Reshaping a minibinder against a LisH domain protein

The target, a LisH domain-containing protein from bdelloid rotifers: MSFTSDEVNYLIYRYLSESGFVHSAYLFGLESHIAHTSINGNIVPPGALLSLIQKGLYYTEAELSIGDVSFNRCRSMLYAENIS

The starting minibinder, 88 residues long: QSKKEIRKNRAQNLAEFLTIGLKVFRDILKNGDLKDKKDVKYYLDLAKEFYKEMKEHAKGTKSKKVKKLLKELKKVVKKLEKKYKEAN

Here is the predicted structure of the unmutated complex.
């Protein structure tokens, strides 16, 4: 699954406008050609960019925790002899 | 996406962007320092170009909202033209 540039740009545009950065949203919209895009804005909830970033942070934390558990199991086998 | 969905989404996105642009130029009219003819000319030229581009994107639109917003933008351009004529 991958985002197109139009999809990413629309998320940024929405973040800027929803956050009150109206002049930034305007300039970015001009440069990203938002007036021509066919993105269905109705399915993009408020705060979509922030939600995706937060989910990415959770996924990264979970990925590190899973890796840490697997790695720590191997390390525990190597170092548990020194503890017990 | 069907051709009908593409046209609907484009019209909605165009209306949303027109609303953003209107907020910018109305803010300039309300809060901008428009006494200097150079400053007014700069914003007038930006508003004229924005109107020209939005009108081009709206060709063939059936959206009443887009048409209404274009009329509002034209009024903003006219206000900037008046400010330009009044500026020193």
């Amino acid at each position: 699954m991958s985002f197109t540039s139009d999809e990413v740009n629309y998320l940024i545009y929405r973040y800027l406008s929803e956050s009150g950065f109206v002049h930034s949203a305007y300039l970015f919209g001009l440069e990203s050609h938002i007036a021509h895009t066919s993105i269905n804005g109705n399915i993009v909830p408020p705060g979509a960019l922030l939600s995706l970033i937060q989910k990415g942070l959770y996924y990264t934390e979970a990925e590190l925790s899973i890796g840490d558990v697997s790695f720590n199991r191997c390390r525990s086998m190597l170092y548990a002899e020194n503890i017990s | 996406q069907s051709k009908k969905e593409i046209r609907k989404n484009r019209a909605q996105n165009l209306a949303e962007f027109l609303t953003i642009g209107l907020k910018v130029f109305r803010d300039i009219l309300k809060n901008g320092d428009l006494k200097d003819k150079k400053d007014v000319k700069y914003y007038l030229d930006l508003a004229k170009e924005f109107y020209k581009e939005m009108k081009e994107h709206a060709k063939g639109t059936k959206s009443k909202k887009v048409k209404k917003l274009l009329k509002e933008l034209k009024k903003v351009v006219k206000k900037l033209e008046k400010k330009y004529k009044e500026a020193n």

The site spans the target's helical residues from Tyr10 to His36 and the loop from Thr37 to Asn40. The binder lays its first helix across this surface, with its second alongside. Every structure and binding outcome here is computed, not measured. Each mutant makes one swap in the current lead, initially the starting design.

1. The binder's Gly21, in the first helix, just grazes target Tyr26. Is Gly21Tyr a stronger binder than the current lead? No, it is predicted to be far weaker, and the model cannot place it reliably on the target. There is probably no room for a ring here.

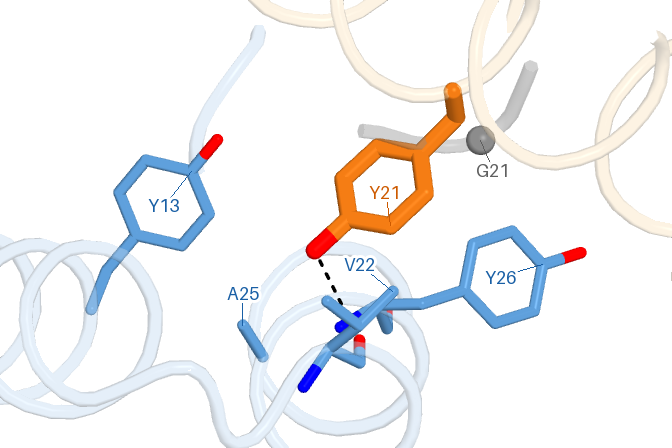
Gly21Tyr near target Tyr13, Val22, Ala25 and Tyr26, with the old side chain gray, the new one orange and the target's residues blue. These views use one predicted model apiece and draw its polar contacts as dashes; the text goes by what most predictions agree on, which may be fewer bonds.

2. The binder's His57, in the second helix, rests against target Ala35 and His36. Does His57Thr compromise binding? It doesn't; predicted binding strengthens, and this mutant becomes the lead. Threonine keeps both neighbors and adds a hydrogen bond to His36, while binder Asn13 gains one to target Thr37. A compact polar side chain may fit this edge better.

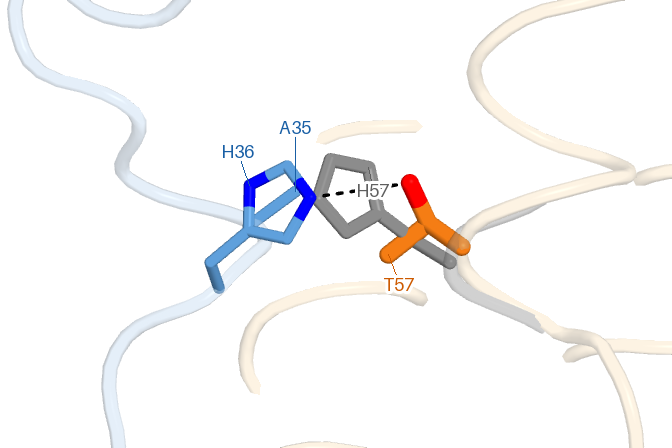
His57Thr beside target Ala35 and His36.

3. The binder's Phe17, in the first helix, nestles among target Tyr13, Tyr26, Gly29, Leu30, Ile34 and Ala35. Would Phe17Gln be expected to raise or lower binding? Lower it, by a lot. Glutamine hydrogen-bonds to Tyr13 and the Tyr26 backbone but loses Leu30, Ile34 and Ala35. Polar bonds seem a poor substitute for filling a greasy pocket.

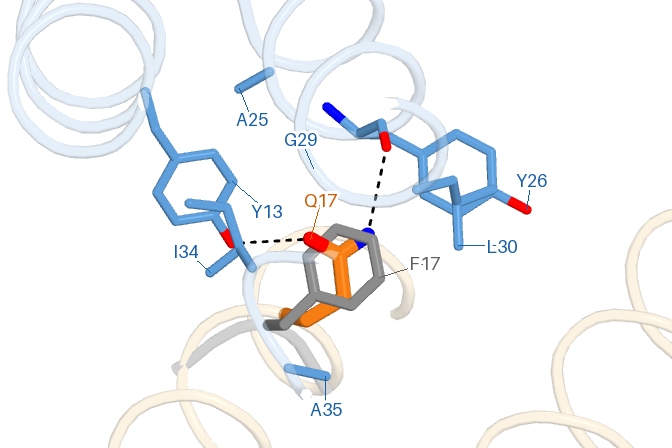
Phe17Gln among target Tyr13, Tyr26, Gly29, Leu30, Ile34 and Ala35.

4. The binder's Arg10, in the first helix, hydrogen-bonds to the backbone of target His36 and touches Ser38. Is Arg10Gln a stronger binder? No, it is predicted to be equivalent, so arginine stays. Glutamine makes the same contacts, suggesting that the positive charge is dispensable.

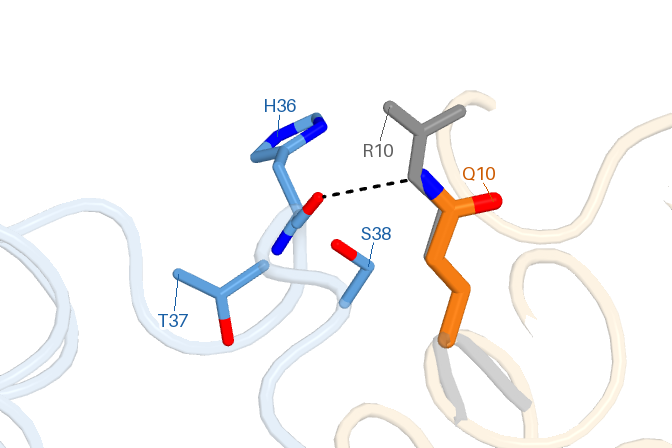
Arg10Gln beside target His36, Thr37 and Ser38.

5. The binder's Glu16, in the first helix, hydrogen-bonds to target Tyr10. Does Glu16Met compromise binding? No, modelled binding improves, and the swap joins Thr57 in the lead. Methionine gives up the bond and lies against target Tyr10 and Tyr13. Its flexible, nonpolar chain probably suits those rings better than a carboxylate does.

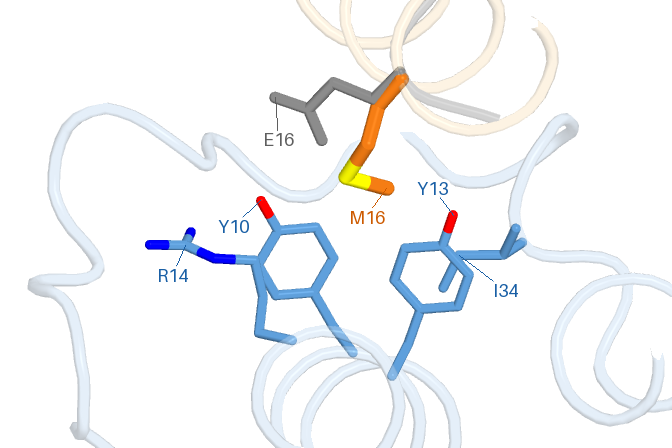
Glu16Met beside target Tyr10 and Tyr13.

6. The binder's Ile6, early in the first helix, leans on target Ser38. Should Ile6Tyr raise or lower predicted binding? Neither, so the lead keeps isoleucine. Tyrosine also leans on Ser38, and extra loop contacts from binder Gln1 and Arg10 bring no clear benefit. This peripheral spot appears to have room to spare.

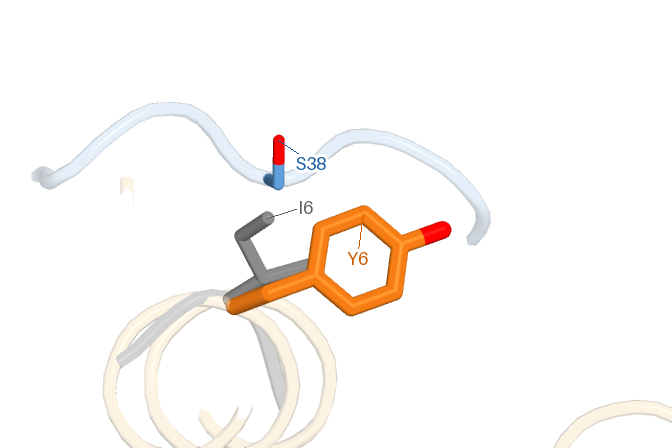
Ile6Tyr next to target Ser38.

7. The binder's Leu14, in the first helix, only brushes target Ala35. Does Leu14Tyr make a stronger binder? No, the prediction is weaker. Tyrosine makes fuller contact with Ala35, but binder Asn13 loses its hydrogen bond to the side chain of target Thr37. The added bulk may nudge its neighbor out of position.

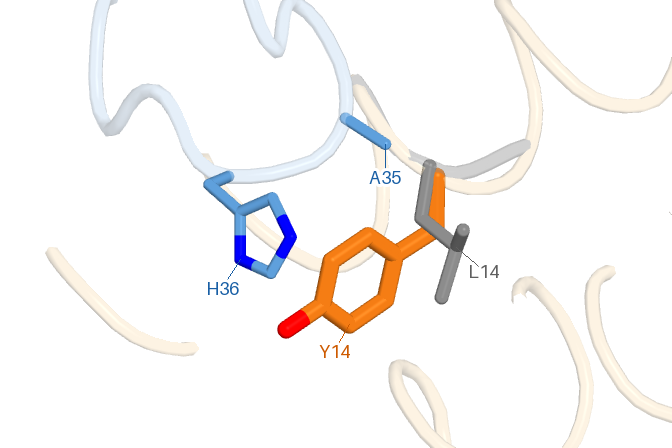
Leu14Tyr near target Ala35 and His36.

8. The binder's Phe25, in the first helix, sits against target Tyr26. Does Phe25Asp compromise binding? Yes, severely, in the model. Aspartate still touches Tyr26 and even hydrogen-bonds to it, but binder Asn13, Phe17 and Ile20 each lose an interaction. Removing the ring seems to change how the whole helix sits.

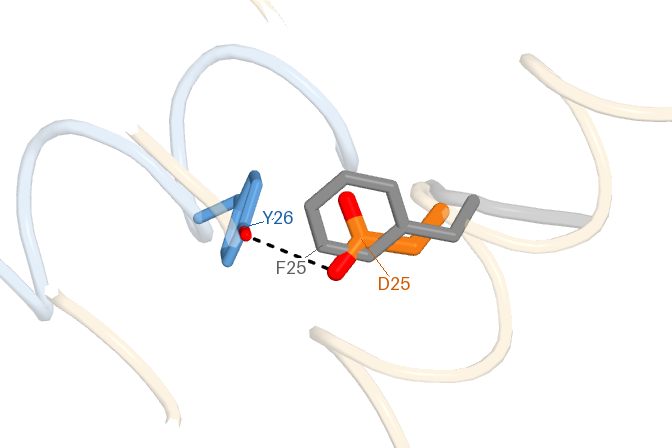
Phe25Asp against target Tyr26.

9. The binder's Asn9, in the first helix, hydrogen-bonds to the backbone of target Ser38 and lies along Ser38, Ile39 and Asn40. Would Asn9Trp be expected to raise or lower binding? Lower it sharply. Tryptophan touches only Asn40, and binder Gln1 also loses its bond to the Ser38 backbone. The loop likely needs a small polar partner that can get close.

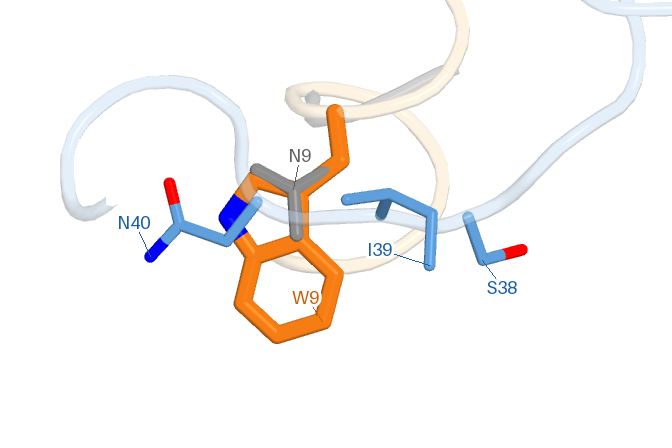
Asn9Trp along target Ser38, Ile39 and Asn40.

10. The binder's Asn13, in the first helix, hydrogen-bonds to the backbone of target Thr37 and Ile39 and to Thr37's side chain. Is Asn13Tyr a stronger binder? No, it is computed to be much weaker, with no trustworthy bound arrangement. An amide can both donate and accept hydrogen bonds at short reach, in a geometry tyrosine probably cannot copy.

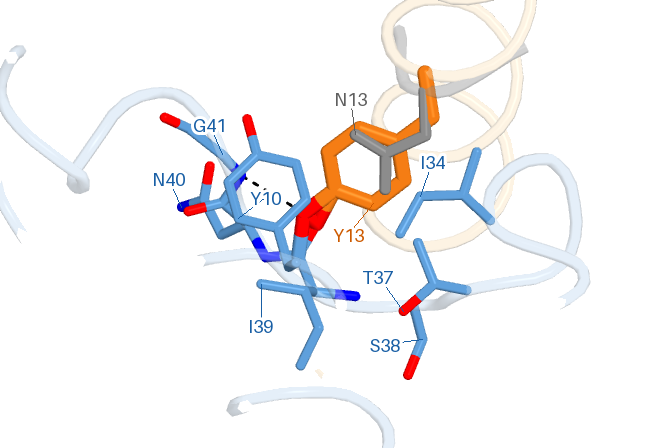
Asn13Tyr near target Ile34, Thr37, Ser38 and Ile39.

11. The binder's Ile20, in the first helix, presses against target Ala25 and Tyr26. Does Ile20Ala compromise binding? Yes, predicted binding falls steeply. Alanine loses both partners and only skims target Tyr13. A methyl group is presumably too short to fill the space.

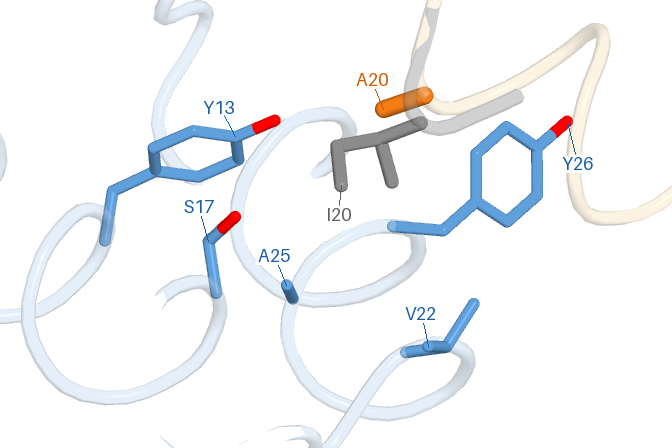
Ile20Ala near target Tyr13, Ala25 and Tyr26.

12. The binder's Phe17 occupies the pocket running from target Tyr13 and Tyr26 to Ile34 and Ala35. Would Phe17Gly raise or lower modelled binding? Lower it greatly. Only a faint contact with Tyr13 survives. Glycine likely leaves the pocket empty, and its flexibility may also loosen the helix.

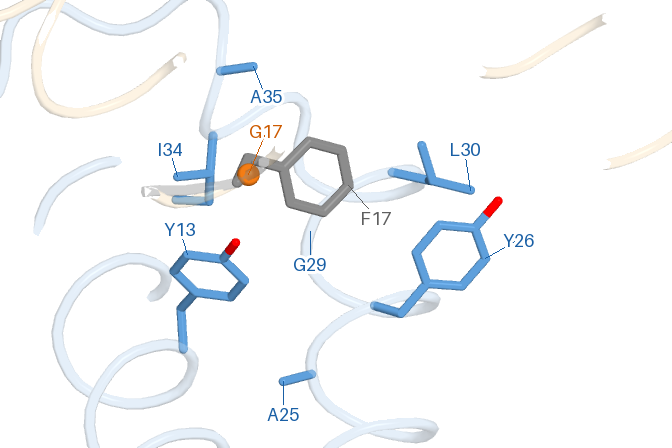
Phe17Gly among target Tyr13, Tyr26, Leu30, Ile34 and Ala35.

13. The binder's Phe25 has target Tyr26 as its partner. Is Phe25Leu a stronger binder than the lead? No, it is predicted to be far weaker. Leucine still meets Tyr26, but binder Met16 leaves target Tyr10, and binder Gln1 and Asn13 each lose a hydrogen bond to the loop. Taken with the aspartate result, this suggests that the ring's shape matters beyond its greasiness.

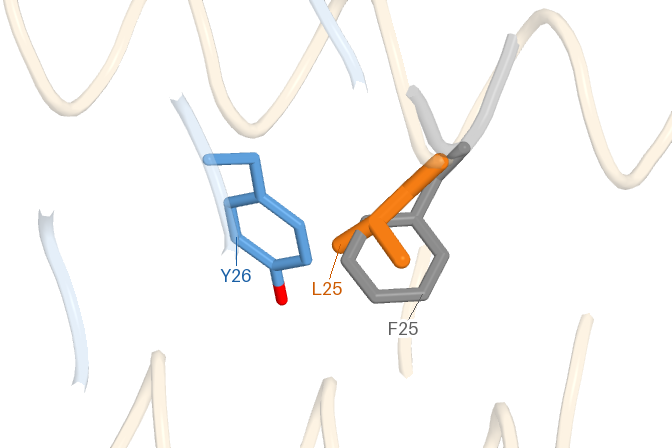
Phe25Leu against target Tyr26.

14. The binder's Ile20 fits against target Ala25 and Tyr26. Does Ile20Tyr compromise binding? Yes, the computed loss is large. Tyrosine abandons both residues and touches target Ser17 instead. With alanine apparently too small and tyrosine too big, this looks like a space for a medium-sized hydrophobic side chain.

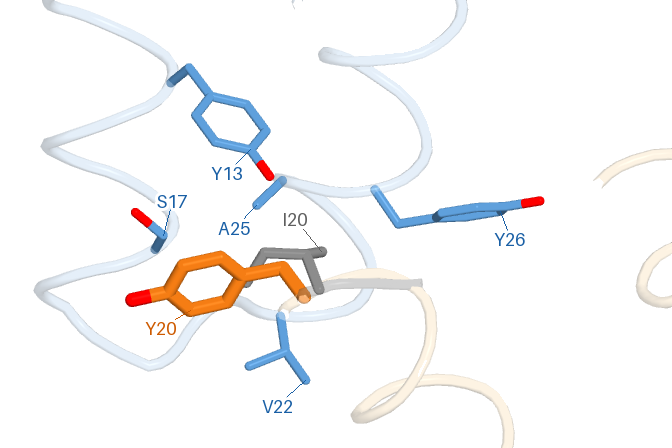
Ile20Tyr near target Ser17, Ala25 and Tyr26.

15. The binder's Asn13 hydrogen-bonds to target Thr37 and Ile39. Would Asn13Leu be expected to raise or lower binding? Lower it drastically, and the modelled complex again becomes uncertain. Leucine is close to asparagine in size but has no polar tip, which points to the amide's hydrogen bonds as what this position needs.

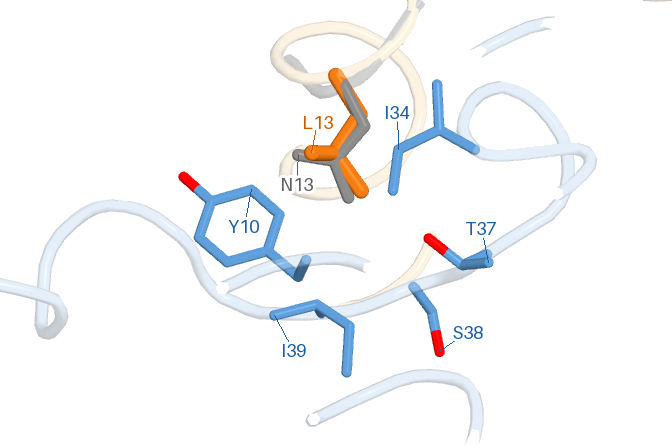
Asn13Leu near target Thr37, Ser38 and Ile39.

16. The binder's Phe17 touches target Tyr13, Tyr26, Gly29, Leu30, Ile34 and Ala35. Does Phe17Asn give a stronger binder? No, a much weaker one is predicted. Asparagine hydrogen-bonds to Tyr13 and keeps Ile34 and Ala35 but loses the rest, while binder Asp27 loses its bond to target His23. Like glutamine, it seems too small and polar for the pocket.

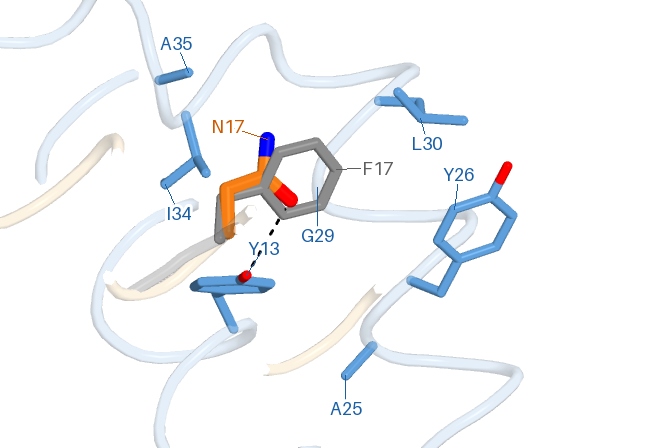
Phe17Asn among target Tyr13, Tyr26, Gly29, Leu30, Ile34 and Ala35.

17. In the current lead, the binder's Arg10 rests against target Ser38. Does Arg10Phe compromise binding? Yes, heavily, according to the prediction. Phenylalanine touches target His36 instead, a shift that hardly explains so large a drop. Since glutamine was tolerated, the position may need a flexible polar side chain.

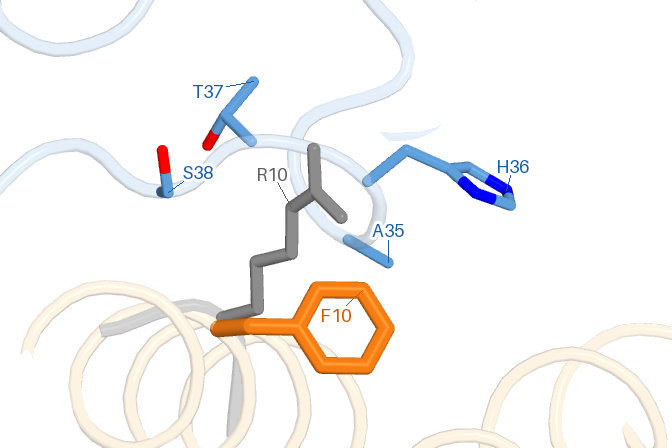
Arg10Phe beside target His36, Thr37 and Ser38.

18. The binder's Phe17 spans its pocket from target Tyr13 to Ala35. Should Phe17Val raise or lower predicted binding? Lower it, though less than the other swaps here. Valine keeps only target Ile34 and Ala35, and binder Met54 loses touch with Ala35. Staying hydrophobic probably softens the loss, but valine lacks the ring's reach.

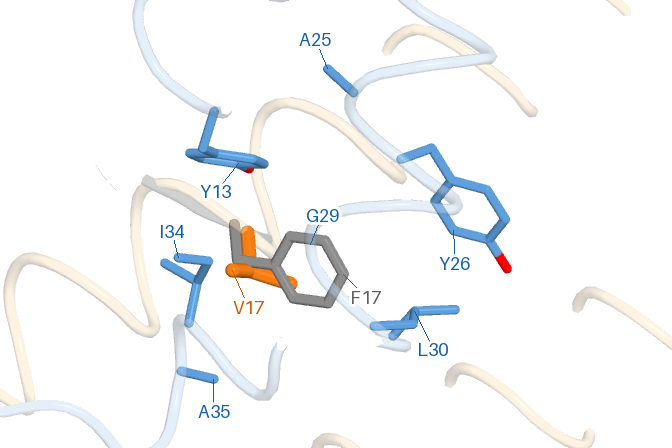
Phe17Val among target Tyr13, Tyr26, Leu30, Ile34 and Ala35.

19. The binder's Phe50, in the second helix, lies against target Tyr26 and Leu30. Is Phe50Tyr a stronger binder? No, it is predicted to be about equal, and phenylalanine stays. Tyrosine keeps both contacts, so the ring seems to do the work while the hydroxyl adds little.

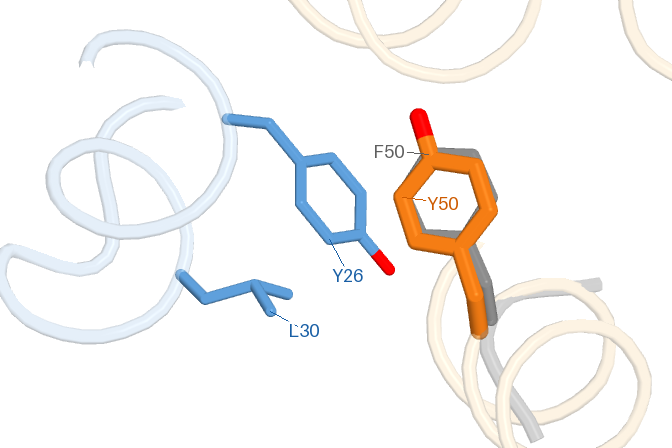
Phe50Tyr against target Tyr26 and Leu30.

The best design carries His57Thr and Glu16Met, and is predicted to bind far better than the start, with a confidently modelled interface. Its sequence: QSKKEIRKNRAQNLAMFLTIGLKVFRDILKNGDLKDKKDVKYYLDLAKEFYKEMKETAKGTKSKKVKKLLKELKKVVKKLEKKYKEAN

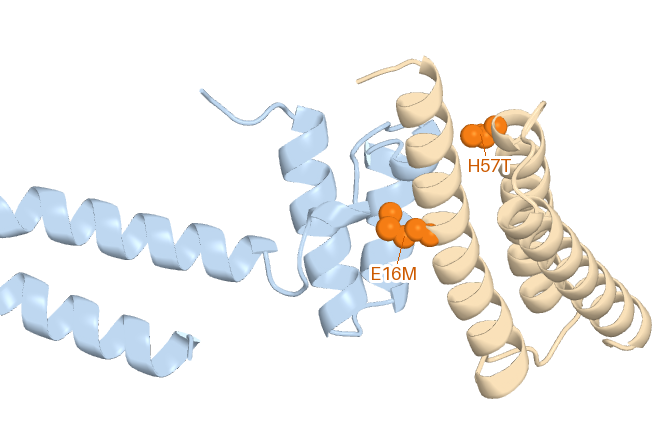
The whole final complex, with the target pale blue, the binder pale orange and the changed side chains, Met16 and Thr57, as orange spheres.

So what does this target want? The predictions favor a closely fitted hydrophobic center. Binder position 17 needs a large nonpolar ring for the pocket around target Tyr13, Tyr26, Leu30 and Ile34. Position 20 suits a medium-sized side chain such as isoleucine, and position 25 prefers phenylalanine against target Tyr26. At position 16, methionine beats glutamate beside target Tyr10 and Tyr13, while either phenylalanine or tyrosine serves at position 50.

Along the target's loop, the predictions favor polar partners: asparagine at binder positions 9 and 13 to bond with the backbone, and arginine or glutamine at position 10. Threonine is preferred to histidine at position 57, although its hydrogen bond to target His36 is absent from the final model. Position 6 accepts isoleucine or tyrosine.

The swaps to avoid, by these predictions, are bulky rings at binder positions 9, 10, 13, 14, 20 and 21, smaller or polar replacements in the hydrophobic center, and loss of the Asn13 amide. A new hydrogen bond at position 17 or 25 does not appear to repay the loss of a well-fitted ring.